The target is a thioredoxin from the PVC group of bacteria: MPGRIQEAGANEFDSIVASGVVLVDFWAQWCGPCLMQIPILEKVAQKWGDRVKFVKVNVDQNTSIAARHGIRSIPILLLYKDGRVVRQLVGVQSETALDSVLEAVTAAGS

The starting antibody Fv, VH and VL: VH: EVKLEESGGGLVQPGGSMKLSCVASGFTSSDYHMNWVRQSPEKGLEWVAEIKLLTNGEVTYYAESVKGRFTISSDKSKRSVYLQMNNLRAEDTGIYFCSLRLKLSFYWGQGTLVTVSS VL: QAVVTQESALTTSPGETVTLTCRSSTGADGNEGFDNWVQEKPDHLFTGLIGGTSYRIPGVPARFSGSLIGDKAALTITGAQTDDEAIYFCALKTITSTVFGGGTKLTVL

The predicted pose of the binder on its target:
Amino acid sequence: MPGRIQEAGANEFDSIVASGVVLVDFWAQWCGPCLMQIPILEKVAQKWGDRVKFVKVNVDQNTSIAARHGIRSIPILLLYKDGRVVRQLVGVQSETALDSVLEAVTAAGS
Amino acid sequence: EVKLEESGGGLVQPGGSMKLSCVASGFTSSDYHMNWVRQSPEKGLEWVAEIKLLTNGEVTYYAESVKGRFTISSDKSKRSVYLQMNNLRAEDTGIYFCSLRLKLSFYWGQGTLVTVSS
Amino acid sequence: QAVVTQESALTTSPGETVTLTCRSSTGADGNEGFDNWVQEKPDHLFTGLIGGTSYRIPGVPARFSGSLIGDKAALTITGAQTDDEAIYFCALKTITSTVFGGGTKLTVL
């Protein structure tokens, strides 16, 4: 659904990130800044949802995904393009910062 | 109102075993974390173990000082969490607290004393 | 393993603002981990105050607040009261662990 952040687990993660532009938010319920990041991403997803998939991965429920990516810091956002990580954003990101990164990545692939 | 009650502490000899229990009530969430934390004069507060009770499973973590000797477990039907302590050492002596985390909030019990002495 | 450092003792007066700090040896505060603040009163009565570095747990008086100041977590008591005299522990929670500081004894004179 455009404008929505979908929750992904180990079974579907690889297929979700395999194609297109995908922004992945790694989070946990005990992480205050992670919870602040979510409404920002929802706002960005309404703007970009027809061009970018927005996904969140709970690191407590998906320890294999977190370990594979060496996740030690949350929130962390990984930006995939066609199955490859093209950006890593550590910490809470503003709407303006996200707009800039998404414009750069989508423009480069047009 | 969240309530936590620890039990099972007492006197035990070095090398012995003991099982602590914690009963939690006053919450309805299906996803929550439980922790054991101990307090001693020599080390202050020391985290011991965590069990994350999640929608589709559970995950456990241990402090290095207890790994291989202690096991955290749960019984969801009784809203209980346990700490099985084996091969106890003098340095395991302390007051053991159960702590519940609901997202950003957390709550502590009143503790149960464990004394490891010959 | 990270070491979490707090002031050993602070003294304040009723009505004053006091700030307690918490810093990990790895610099993980607010990045790889988040600081929880807990109050200990006699006899071993522990009350959670702040979770996730800045979230005031429901029921905690509004004079308590949590924040990040540079590379340190901070607990600020705005308008300290005599019954705020206690030991305050900071705990750095990461994905896999929790590490407690040594605690700060706050005296309110």

The site centres on the target's Trp30, Cys31, Gly32 and Pro33, with Gln29 and Leu35 alongside. It extends to the stretch from Val59 to Thr63 and the loop from Ile71 to Ile74. Every structure and outcome here is computed, and nothing has been measured. Numbering is sequential along each chain. Binder residues are marked VH or VL, and unmarked residues belong to the target.

## Round 1: VH 104 and VL 94

Can I order VH L104Y/VL T94I without worrying about losing binding?

Result: No, predicted binding drops sharply.

VH Leu104, in CDR-H3, rests against Trp30, Gly32 and Leu35, while VL Thr94 only grazes Trp30. The variant has no reliable modelled placement on the target. Tyrosine may be too bulky for the leucine's space, but the two substitutions cannot be judged separately.

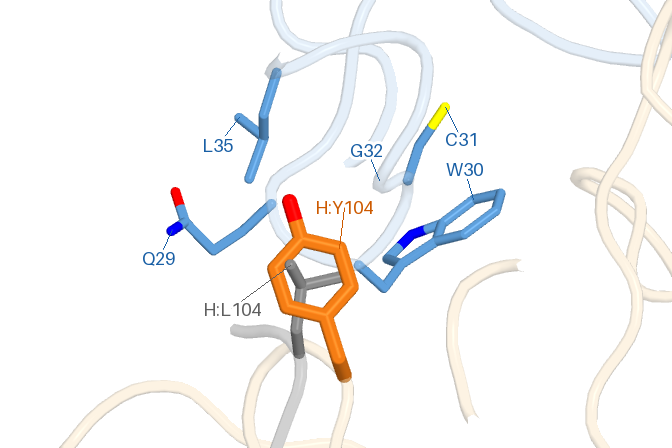
VH L104Y near Trp30, Gly32 and Leu35, with the old side chain in gray, the new one in orange and target residues in blue. These views use one predicted model apiece and draw its polar contacts as dashes; only those that persist from model to model count as bonds in the text.

## Round 2: VH 31, 54 and 55

Relative to the running best, is VH D31A/L54R/T55I a tighter or a looser binder?

Result: Looser, by prediction.

VH Asp31 hydrogen-bonds to Gln61, VH Leu54 lies against Asp60 and Gln61, and VH Thr55 makes no lasting contact. Alanine cannot keep that side-chain hydrogen bond, and arginine replaces a compact nonpolar group with a long charged one. Either could matter, but the variant's position is too uncertain to tell.

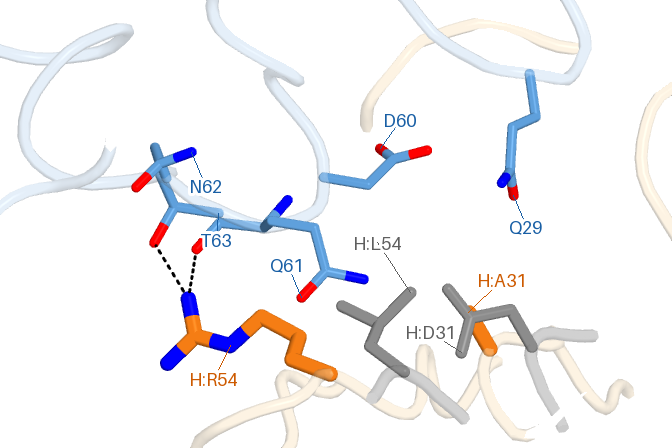
VH L54R and D31A near Asp60 and Gln61.

## Round 3: VL 31

Is VL N31T bad news for binding?

Result: Neither good nor bad, as predicted binding stays about the same.

VL Asn31, in CDR-L1, brushes Ser73, Ile74 and Val90. With threonine, its backbone hydrogen-bonds to that of Ile74. A new bond need not bring a net gain, perhaps because those groups give up water to form it. The starting design remains the running best.

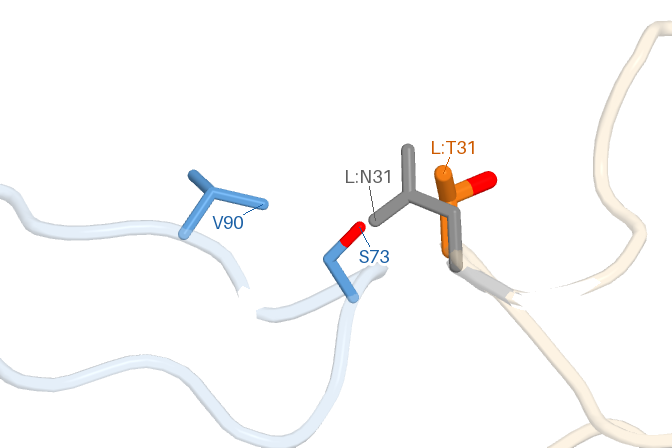
VL N31T near Ser73 and Val90.

## Round 4: VL 34

Is VL F34W tolerated without loss of affinity?

Result: No, predicted affinity falls.

VL Phe34 sits against Trp30, Cys31, Pro33 and Ile74. With tryptophan there, the complex cannot be modelled with confidence. Since this is the only substitution, a reasonable inference is that the larger ring system does not fit this nonpolar patch.

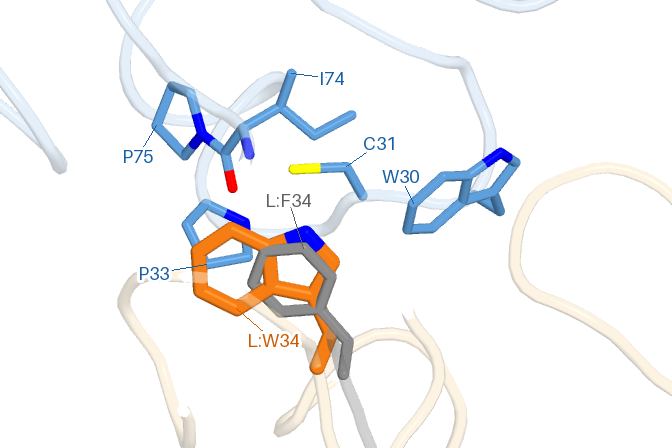
VL F34W near Trp30, Cys31, Pro33 and Ile74.

## Round 5: VH 33, VH 104 and VL 93

How does binding shift, if at all, with VH H33L/L104E/VL K93Y?

Result: It is predicted to shift downward.

All of these positions border Trp30: VH His33 touches it lightly, while VH Leu104 and VL Lys93 press against it. No dependable arrangement emerges for the variant. Burying a glutamate beside Trp30 and Leu35 would be costly, although the other substitutions may share the blame.

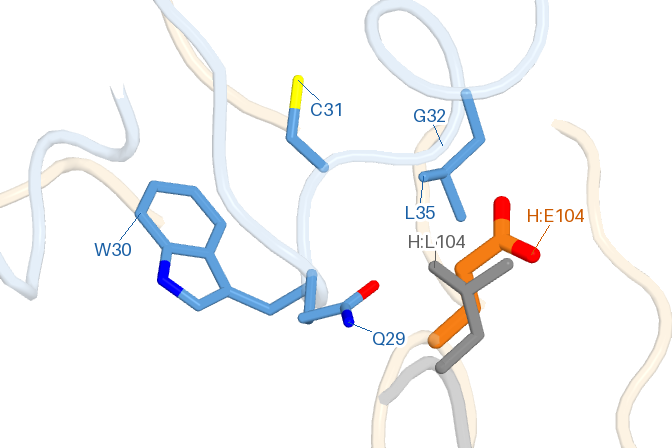
VH L104E near Trp30, Gly32 and Leu35.

## Round 6: VH 101, VH 103 and VL 52

Would VH R101D/K103H/VL G52L hurt the binder's grip?

Result: Yes, predicted binding weakens greatly.

VH Arg101 lies on Trp30, VH Lys103 meets Gln29, and VL Gly52 skims Trp30, Gly32 and Pro33. The variant's placement is unresolved. Aspartate offers little nonpolar surface to a tryptophan, and leucine may crowd a spot where glycine allows close approach, but neither is tested alone.

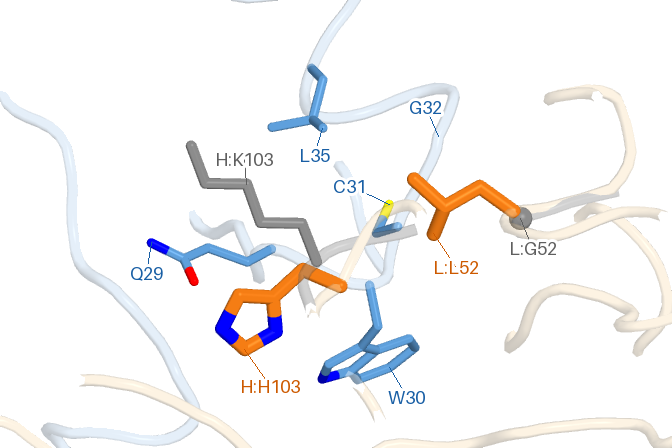
VH K103H and VL G52L, overlaid on the earlier design's pose, near Gln29, Trp30 and Gly32.

## Round 7: VH 57 and 101

Can I order VH G57K/R101L without risking a loss of binding?

Result: Yes, binding is predicted to improve.

VH Gly57, in CDR-H2, has no lasting contact, whereas lysine reaches Gln61, lies along it and hydrogen-bonds to its backbone. VH Leu101 keeps the arginine's contact with Trp30 without bringing a charge to the ring. The bond from VH Asp31 to Gln61 disappears. Either substitution could supply the gain, and both enter the running best.

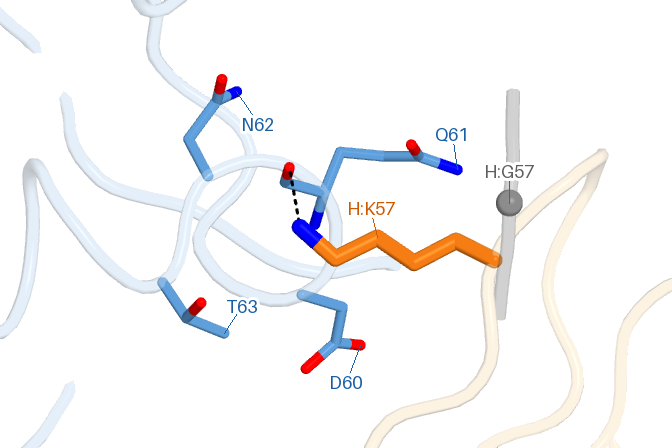
VH G57K near Asp60, Gln61 and Asn62.

## Round 8: VH 101, VL 33 and VL 34

Compared with the running best, does VH L101P/VL G33R/F34L bind more tightly or more loosely?

Result: Far more loosely, by prediction.

VH Leu101 and VL Phe34 both contact Trp30, the latter also reaching Cys31, while VL Gly33 has no steady partner. The variant yields no trustworthy complex. Adding proline and removing glycine both restrict the backbone and could reshape the loops, so this says little about leucine at VL 34 itself.

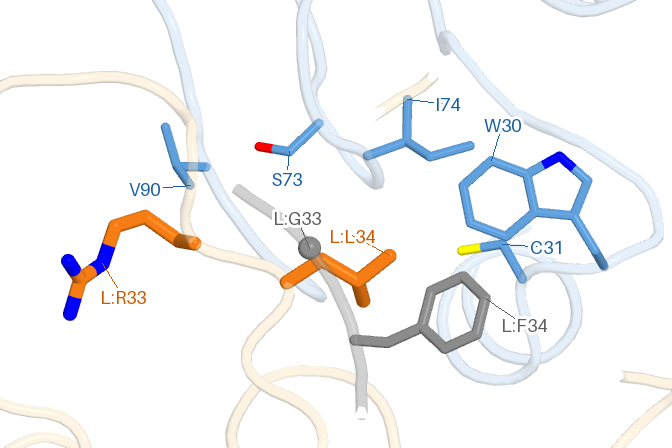
VL F34L and G33R near Trp30, Cys31 and Ile74.

## Round 9: VL 95

Would VL I95G be bad news for binding?

Result: Yes, the predicted loss is large.

In the running best, VL Ile95 of CDR-L3 nestles against Val59 and the loop from Ile71 to Ile74. Glycine removes the whole side chain and adds flexibility, and the binder no longer settles into a clear position. This suggests that nonpolar bulk here anchors the interface.

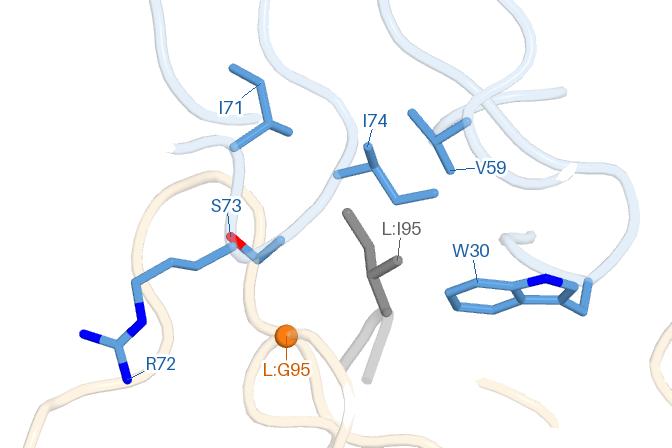
VL I95G, overlaid on the earlier design's pose, near Val59, Ile71, Arg72 and Ile74.

## Round 10: VH 102, VL 35 and VL 95

Is VH L102I/VL D35A/I95V tolerated without loss of affinity?

Result: Yes, and predicted affinity even improves.

VL Val95 keeps the isoleucine's contacts with Val59, Ile71 and Arg72, gives up Ser73 and Ile74, and gains a backbone hydrogen bond with the backbone of Arg72. The shorter branched side chain may let the loops approach more closely. VH 102 and VL 35 make no steady target contact before or after, but could act indirectly, so the credit stays with the group. All three are carried forward.

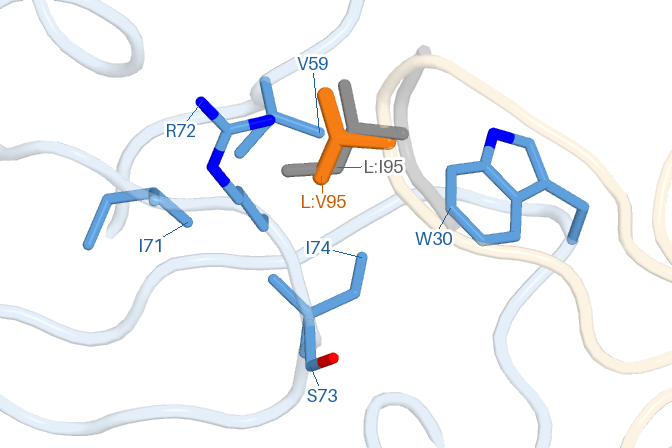
VL I95V near Val59, Ile71 and Arg72.

## Round 11: VH 54, VL 33 and VL 93

Which way does binding move, if at all, with VH L54K/VL G33F/K93R?

Result: Steeply downward, in the prediction.

VH 54 trades leucine's contact with Asp60 for lysine's with Gln61. VL Arg93 stays on Trp30 as the lysine did, and VL Phe33, like the glycine, finds no steady partner. VL Asn31 even gains a backbone hydrogen bond with Val92. These modest changes do not explain so large a drop.

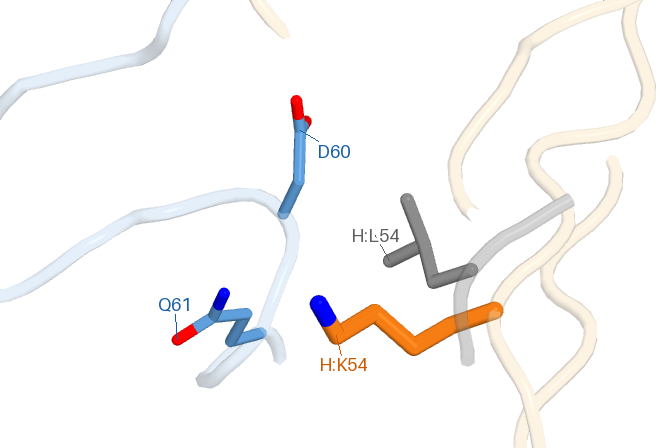
VH L54K near Asp60 and Gln61.

## Round 12: VH 54

Would VH L54T loosen the binder's hold on the target?

Result: Yes, it is predicted to weaken binding.

VH Leu54 rests on Asp60, but the shorter threonine keeps no lasting contact. The hydrogen bond from VH Lys57 to the Gln61 backbone also goes. Leucine therefore seems both to touch the target and to steady CDR-H2, which could also bear on the earlier arginine and lysine variants.

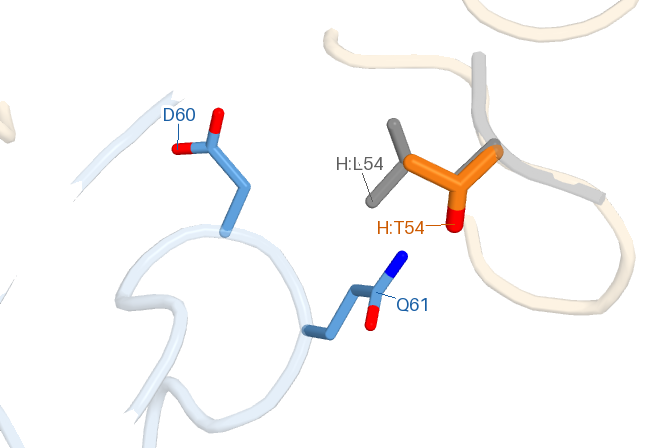
VH L54T near Asp60 and Gln61.

## Round 13: VH 54, VL 34 and VL 95

Can I order VH L54R/VL F34Y/V95W and expect to keep binding?

Result: No, predicted binding falls a long way.

These positions hold separate parts of the site: VH Leu54 at Asp60, VL Phe34 at Trp30, Cys31 and Pro33, and VL Val95 at Val59, Ile71 and Arg72. Every replacement is larger, and no convincing complex is found. Crowding is plausible, though it cannot be pinned on one position.

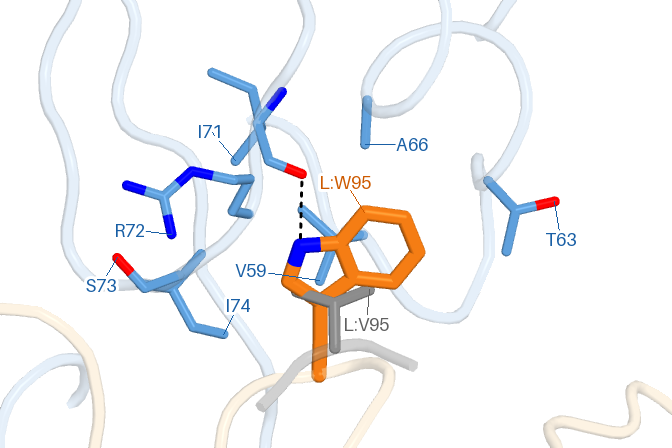
VL V95W near Val59, Ile71 and Arg72.

## Round 14: VH 103

Relative to the running best, is VH K103R a tighter or a looser binder?

Result: Neither, as predicted affinity roughly matches.

Arginine keeps the lysine's contact with Gln29 and adds a hydrogen bond to it. Both side chains are long and positive, and the extra bond may merely replace one with water. The running best keeps VH Lys103.

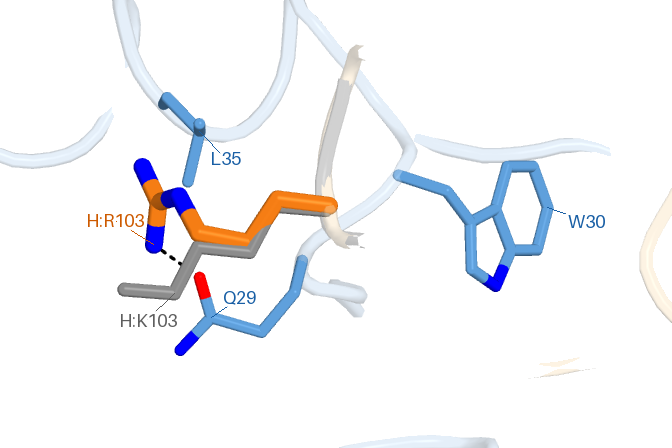
VH K103R near Gln29, Trp30 and Leu35.

## Round 15: VL 34

Is VL F34V bad news for binding?

Result: No, it is very good news, with a large predicted gain.

Valine keeps the phenylalanine's contacts with Trp30 and Cys31 but lets go of Pro33. In the resulting complex, VL Thr53 lies against Pro33, and the backbone of VL Gly52 hydrogen-bonds to that of Gly32. Removing the ring may let CDR-L2 close in, which would fit the predicted loss with tryptophan. Leucine is also smaller than phenylalanine, but it came with other substitutions that may have masked any benefit. Valine is kept.

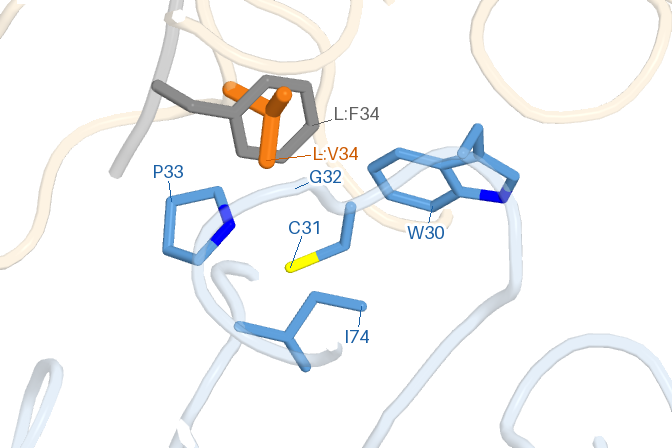
VL F34V near Trp30, Cys31, Gly32 and Pro33.

## What the target wants

The overall best carries VH G57K/R101L/L102I and VL F34V/D35A/I95V. It has a confidently modelled interface and is predicted to bind far better than the start.

Its sequence is: VH: EVKLEESGGGLVQPGGSMKLSCVASGFTSSDYHMNWVRQSPEKGLEWVAEIKLLTNKEVTYYAESVKGRFTISSDKSKRSVYLQMNNLRAEDTGIYFCSLLIKLSFYWGQGTLVTVSS VL: QAVVTQESALTTSPGETVTLTCRSSTGADGNEGVANWVQEKPDHLFTGLIGGTSYRIPGVPARFSGSLIGDKAALTITGAQTDDEAIYFCALKTVTSTVFGGGTKLTVL

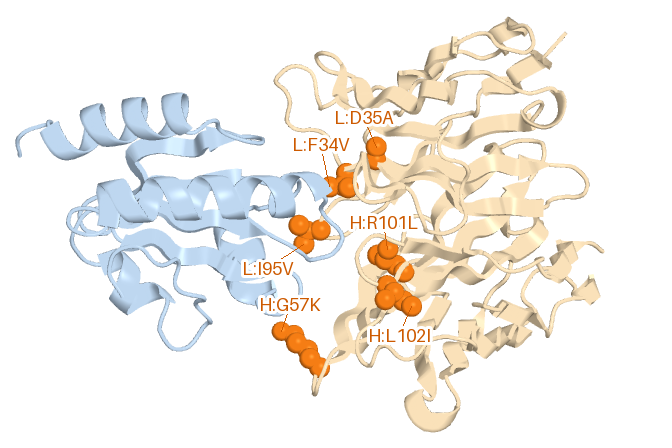
The whole final complex, with the target in pale blue, the binder in pale orange and side chains that differ from the start as orange spheres.

The predictions favor surrounding Trp30 with aliphatic surface, supplied by VH Leu101, VH Leu104, VL Val34 and the long chain of VL Lys93. The clearest single preference is for small, branched valine over phenylalanine at VL 34, with VL Gly52 and Thr53 meeting Gly32 and Pro33 nearby.

At Val59, Ile71 and Arg72, they favor a branched nonpolar residue at VL 95, either valine or isoleucine. Along Asp60 to Thr63, the favored design has a salt bridge from VH Lys52 to Asp60, VH Leu54 against that same residue, VH Lys57 reaching the Gln61 backbone and VH Val59 on Thr63. Gln29 accepts lysine or arginine at VH 103 about equally.

The predictions argue against tryptophan at VL 34, glycine at VL 95 and threonine at VH 54, each tested alone. Acidic residues beside Trp30, aromatics at VH 104 or VL 95, long positive side chains at VH 54 and replacements for VL Gly33 also look unfavorable, though that evidence comes only from combinations. An extra hydrogen bond does not by itself promise tighter predicted binding.